# Swapping side chains on a nanobody against MdcG

The target is a phosphoribosyl-dephospho-CoA transferase MdcG C-terminal domain-containing protein from Synergistaceae.

Target sequence: MKLYKRHDMLDISFEGRARIFFDLMAKAESISMDVLKATILARYHNGYVPGIVRRGDISAYGEVNVGFVYPWRVSDSRLRIANIVYPNEILGVISPYILPYCEYQVESRCMAALKDVSLLLEAQKGHIGVIGSAALEIVTGYCYTDGNSDLDLIIQGQTLCDLTETYTVLAQIGQKHRVKIDAEVQLRNGYGIKADELFIGSQTLLGKSLCDVRLFNRENIIETLNSQEEFTWKLSQESQEKS

Starting nanobody, numbered sequentially: QVQLQESGGGLVQAGGSLRLSCAASGGTGSLVAMAWFRQAPGKAREFAAGIFVEEDYTDYEDSVKGRFTISRDNAKNTMYLQMNSLKPEDTAVYYCAALYESRPSGDEIGDFPFYWGKGTQVTVSS

Predicted complex (target, then binder):
Amino acid sequence: MKLYKRHDMLDISFEGRARIFFDLMAKAESISMDVLKATILARYHNGYVPGIVRRGDISAYGEVNVGFVYPWRVSDSRLRIANIVYPNEILGVISPYILPYCEYQVESRCMAALKDVSLLLEAQKGHIGVIGSAALEIVTGYCYTDGNSDLDLIIQGQTLCDLTETYTVLAQIGQKHRVKIDAEVQLRNGYGIKADELFIGSQTLLGKSLCDVRLFNRENIIETLNSQEEFTWKLSQESQEKS
Amino acid sequence: QVQLQESGGGLVQAGGSLRLSCAASGGTGSLVAMAWFRQAPGKAREFAAGIFVEEDYTDYEDSVKGRFTISRDNAKNTMYLQMNSLKPEDTAVYYCAALYESRPSGDEIGDFPFYWGKGTQVTVSS
């Protein structure tokens, strides 16, 4: 059974999208027609909206909890759908760690900041990914970012020393572009923590996993970071692709 | 305004067959999807069979696969549900539903009007 990580973006088959649509139609009295329209409309748009892996109840049969976030808004909020997908409905997986280095249009301060991340932190390729509105914009080609969008990043495989340097560069990029940069640090224990909480010196930090949320002691977080194996850049010819 | 006219319901013995029809009339825009839903007494309405028109894609709820067949007559804008090997648990009111896409008039998002028929009773006796 394939195991997916939080923030992975799943390419869902037409069959899966149709199943979700008909399920929503059956429940139309309990959900808005705008949600049904968004599901259909996303089918016709270039770059089909992906299913984003989210926290949820553990399935015994490999079902995956996903969220769909659509590019248009109703009452100042983007339309969102939560559902499950089955393994046979998943055509592919896009990791957030490849996205900063893809081809994309730079039409917002958020995307300009992301471009600087990819250039100024090139040595950290594979360790810094993008999530949220910017990630969706890259994957779908739809305009998810605007002049008020934060840049949401995800970081993996860094020691405290590397992370401190990364955090400093991110602060400089955020100031340059007048963009708030929010970074989530992925720990080997399967939990993500906010970088800001770590660098403001909090004694306890909130960690989020695929299954739950819990509090961590600061000292344990630092030890976990410093015990991570570093990625070897030289001679790494083995496939790092997800299947 | 689209009107959906269902027909073909009735009483049948277990193992028998019925053919439901849903004729769509009126309205503007392109037909995107049509489907049959059913609601047994005291139960929530559930999907039975559906078709996406442009993709010519049909889908069925697991309990009816192999027994029910959905089809369309494009010339008449009519959808059919052929129901074979009927079981008492197929007893329900069957509703036709249709989703249209109206062309946008300057909006980012088009209008997708959604219509239900009044339903037709299917009763399968043991």

Every structure and binding outcome here is predicted, and none is measured.

## Round 1

Problem: The nanobody's Y57 (CDR2) rests on target F14, E15 and A18, while D111 (CDR3) forms a salt bridge with target K37. Does Y57K+D111Q tighten or loosen binding?

Solution: It loosens it sharply, by prediction, and no reliable pose emerges. Losing the ring, the charge pair or both could be responsible. The starting design remains the parent.

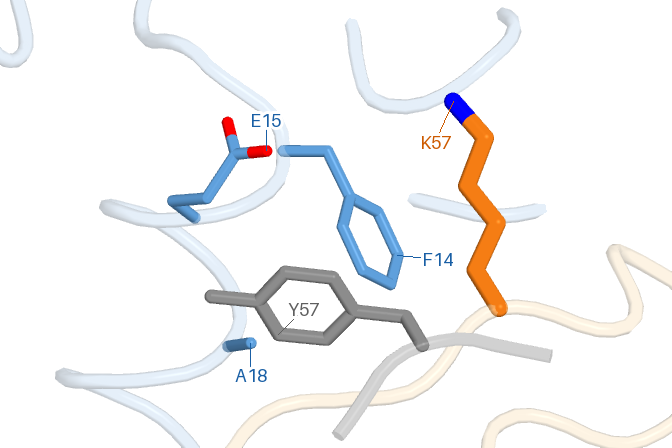
Y57K beside target F14, E15 and A18, with the old side chain gray, the new one orange and target residues blue. Throughout, dashed lines are the polar contacts of just the one model drawn; the text goes by what most predictions agree on, which may be fewer bonds.

## Round 2

Problem: F52 (CDR2) sits among target F14, A18, F21, F22 and I40, and I109 (CDR3) touches target L41 and W72. Should we prioritize F52V+I109L?

Solution: No; predicted binding falls steeply, with no convincing pose. Valine may be too small for that broad hydrophobic patch.

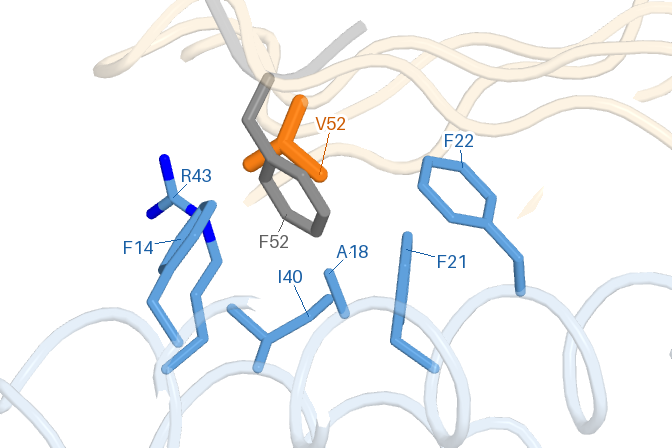
F52V among target F14, A18, F21, F22 and I40.

## Round 3

Problem: In CDR3, F112 contacts target K37, I40 and L41, and F114 contacts target M25 and M33. After F112W+F114L, how well does the nanobody bind?

Solution: Better, in the model, so this becomes the parent. Yet W112 only grazes target I40, and L114 keeps just M25. The contacts don't explain the gain.

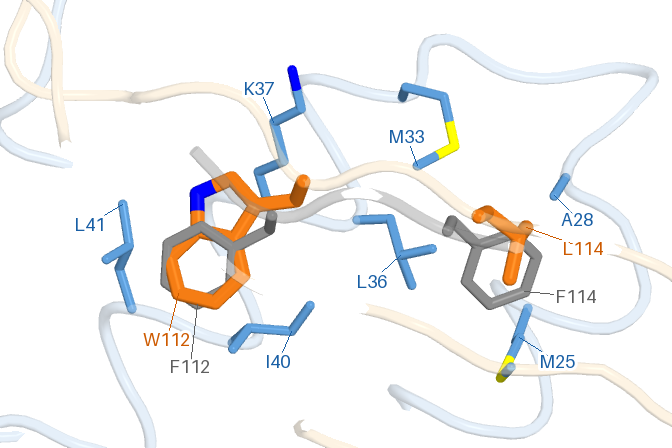
F112W+F114L near target M25, M33, K37, I40 and L41.

## Round 4

Problem: E54 (CDR2) has no steady target contact, and L114 leans on target M25. What's the call on E54T+L114I?

Solution: Cut it; predicted binding is much worse. T54 finds no partner, while I114 reaches target M25 and M33, so the contacts offer no clear cause.

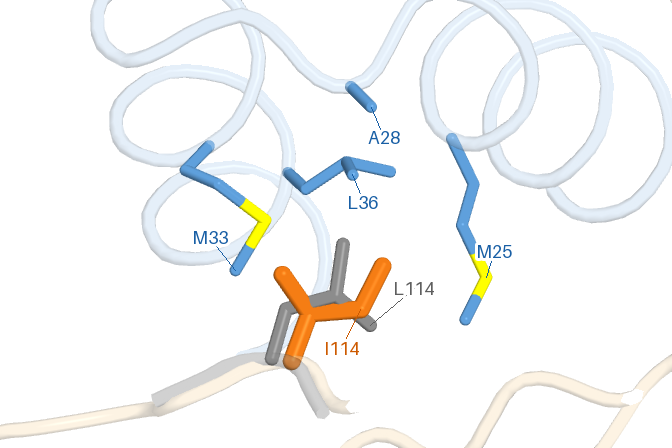
L114I near target M25 and M33.

## Round 5

Problem: L99 (CDR3) lies against target F21, and W112 brushes target I40. Does L99Q+W112F favor or disfavor binding?

Solution: Neither, by prediction, so the parent stays. Q99 touches target F21 and I40, and F112 regains K37 and L41 alongside I40. Better packing might offset the cost of burying a polar amide.

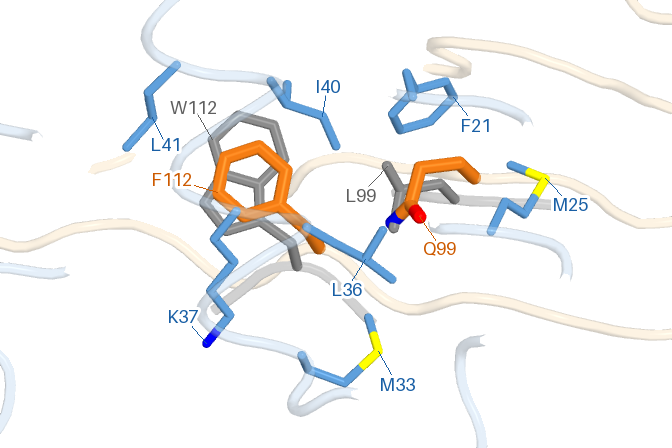
L99Q+W112F near target F21, K37, I40 and L41.

## Round 6

Problem: A33 (CDR1) touches target F21, and E101 (CDR3) has no lasting target contact. Is A33V+E101R affinity-enhancing, affinity-reducing or neutral?

Solution: Affinity-enhancing, as modelled, and both swaps carry forward. V33 covers target F21, F22 and M25, R101 skims target Y44, and the nanobody's V32 picks up target I40. Valine plausibly fills hydrophobic space that alanine left open, though arginine may also help.

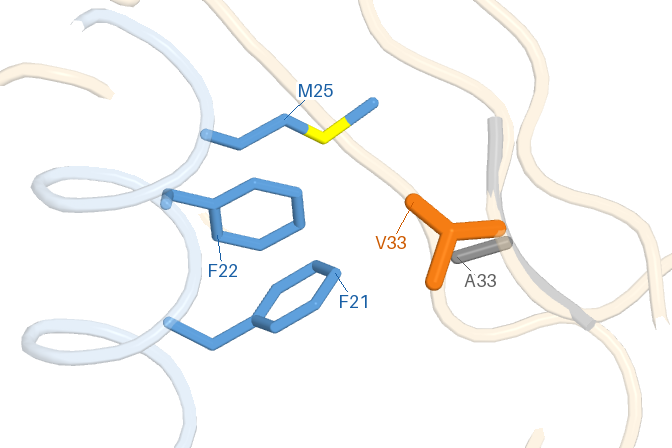
A33V against target F21, F22 and M25.

## Round 7

Problem: Y57 spans target F14, E15 and A18, while R101 lightly touches target Y44. Does Y57L+R101F tighten or loosen binding?

Solution: The model says it loosens. L57 keeps only target F14, F101 makes no steady contact, and the nanobody's E55 loses target F14. Leucine probably covers this helix less well than a flat ring.

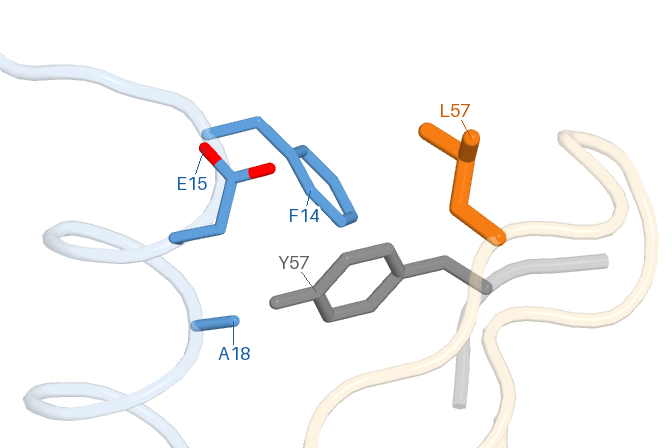
Y57L beside target F14, E15 and A18.

## Round 8

Problem: F52 nestles among target F14, A18, F21 and F22, and L114 now meets target M33. Should we prioritize F52W+L114F?

Solution: No; predicted binding falls. W52 adds target R43 and F114 adds target M25, but the nanobody's V32 loses target I40, I109 loses target W72, and G110 loses its backbone hydrogen bond to target K37. The extra bulk may displace neighboring loops.

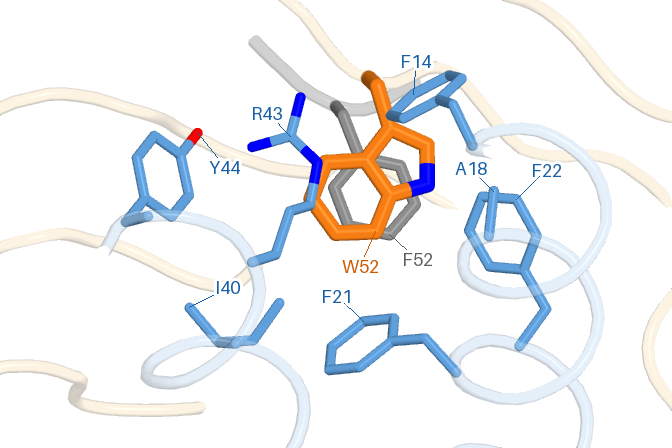
F52W among target F14, A18, F21, F22 and R43.

## Round 9

Problem: D107 (CDR3) grazes target H45, and W112 now rests on target K37, I40 and L41. After D107L+W112F, how well does the nanobody bind?

Solution: Better, by prediction, giving a new parent. L107 settles on target Y44 and H45, and F112 keeps tryptophan's partners while adding Y44. Nonpolar cover for that tyrosine may outweigh losses elsewhere, including G110's hydrogen bond to target K37.

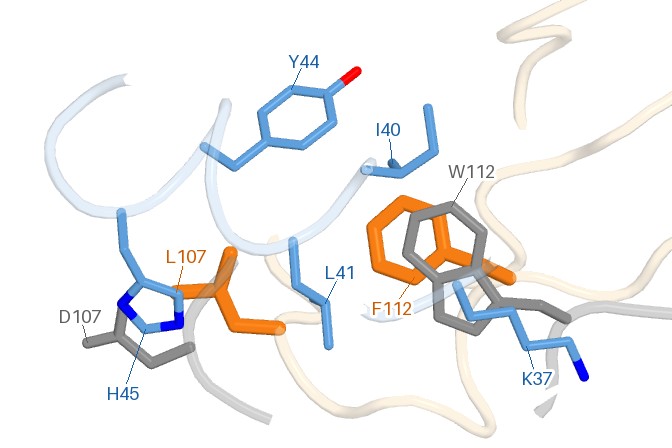
D107L+W112F near target K37, I40, L41, Y44 and H45.

## Round 10

Problem: Y57 still lies on target F14, E15 and A18, and L114 on target M33. Do we keep or cut Y57W+L114Y?

Solution: Cut it; modelled binding worsens greatly. W57 holds the same partners, while Y114 trades target M33 for A28. The larger rings may fit poorly, but neither is tested alone.

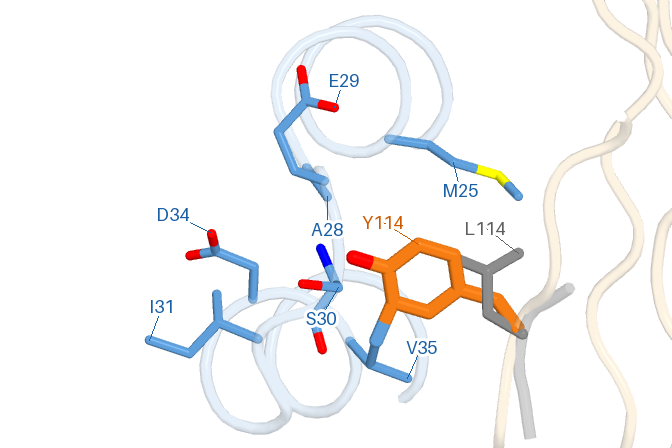
L114Y near target M25, A28 and E29.

## Round 11

Problem: P113 (CDR3) just reaches target K37, and L114 contacts target M33. Does P113Y+L114H favor or disfavor binding?

Solution: It strongly disfavors predicted binding, leaving no trustworthy pose. Proline may brace the loop, and polar histidine may suit the methionine surface poorly.

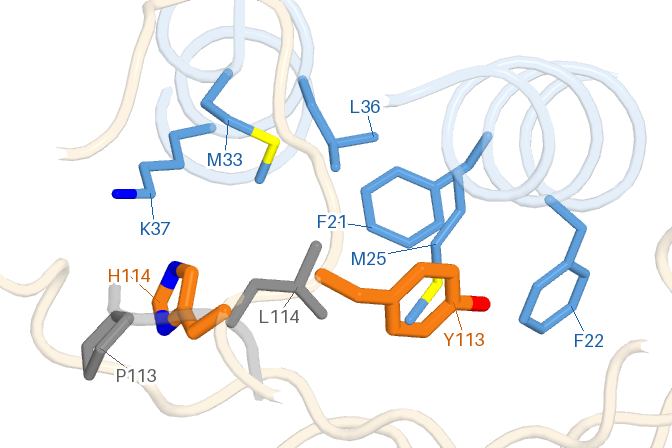
P113Y+L114H laid onto the parent's pose, near target M25, M33 and K37.

## Round 12

Problem: F52 occupies the patch around target F21 and F22. E54 now forms a salt bridge with target R43 and a hydrogen bond with target Y44. How should we classify F52Y+E54K?

Solution: Strongly affinity-reducing, by prediction, with no dependable pose. Lysine would put a positive charge beside target R43, and tyrosine could bury a hydroxyl among nonpolar groups.

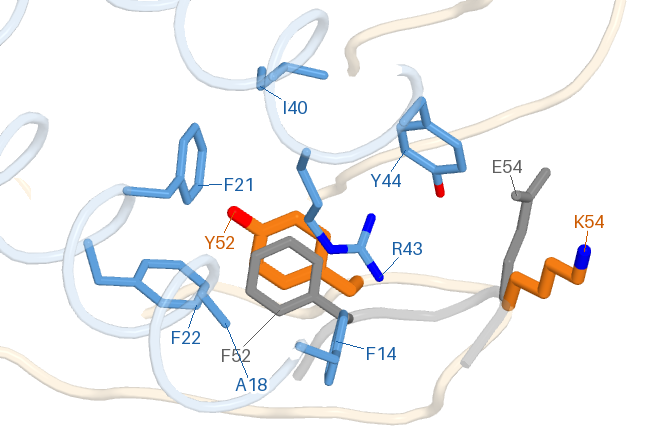
F52Y+E54K near target F21, F22, R43 and Y44.

## Round 13

Problem: M34 (CDR1) has no steady target contact, and I109 touches target D34, K37 and L41. Does M34A+I109L tighten or loosen binding?

Solution: It tightens it in the model, and both swaps join the parent. A34 brushes target F22, while L109 meets target K37, A38, L41 and L79. Leucine's shape may suit this mostly nonpolar spot, which also hints that F52V drove the loss in round 2.

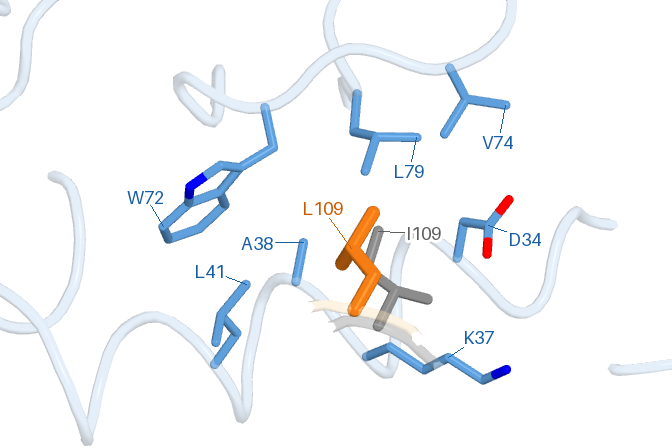
I109L near target K37, A38, L41 and L79.

## Round 14

Problem: E54 pairs with target R43, and F112 covers target I40, L41 and Y44. Should we prioritize E54L+F112P?

Solution: No; predicted binding drops a long way. Neither new residue holds a steady contact, and L107 loses its backbone hydrogen bond to target H45. Removing a salt bridge and an aromatic anchor together likely explains it.

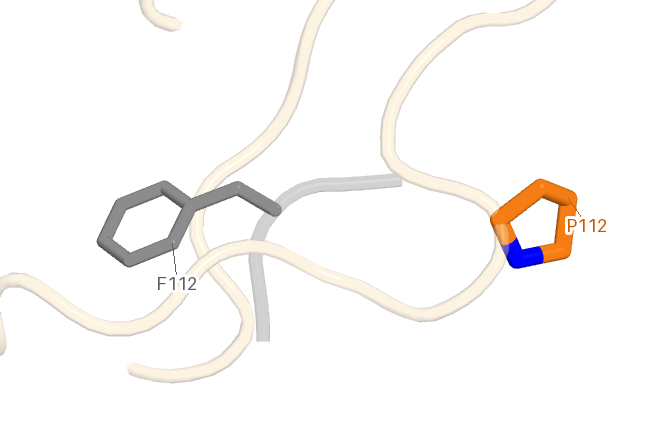
F112P with the parent laid onto the new pose, where no target residue is close enough to draw.

## What this target wants

The best design comes from round 13 and carries A33V+M34A+E101R+D107L+I109L+F114L. It has a confidently modelled interface and is predicted to bind far better than the start.

Final nanobody: QVQLQESGGGLVQAGGSLRLSCAASGGTGSLVVAAWFRQAPGKAREFAAGIFVEEDYTDYEDSVKGRFTISRDNAKNTMYLQMNSLKPEDTAVYYCAALYRSRPSGLELGDFPLYWGKGTQVTVSS

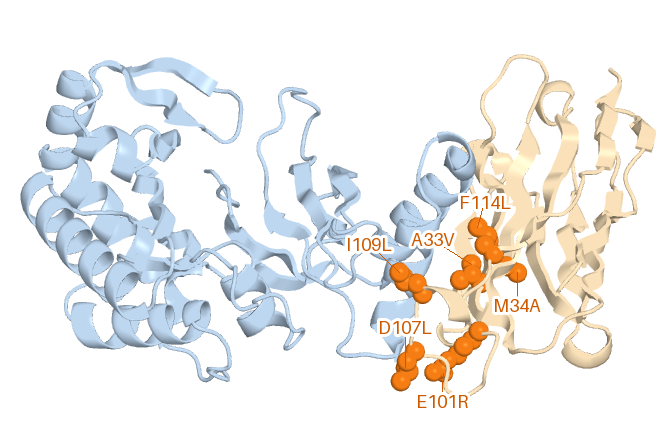
The final complex, with the target pale blue, the nanobody pale orange and side chains that differ from the start as orange spheres.

Since every swap comes paired, single-position preferences are inferences. The predictions favor hydrophobic cover for the target helix running through F14, A18, F21, F22 and M25. The nanobody supplies it with F52, Y57 and V33, backed by framework F37 and F47.

Around target I40, L41 and Y44, they favor nonpolar side chains: V32, L99, L107, L109 and an aromatic at 112. The nanobody's R101 also lies against target Y44, and acidic E54 and E55 pair with target R43.

The predictions argue against resizing F52, replacing Y57, removing the charge at E54, or moving proline into 112 or out of 113. Leucine looks safest at 114, although it makes no steady contact in the final model.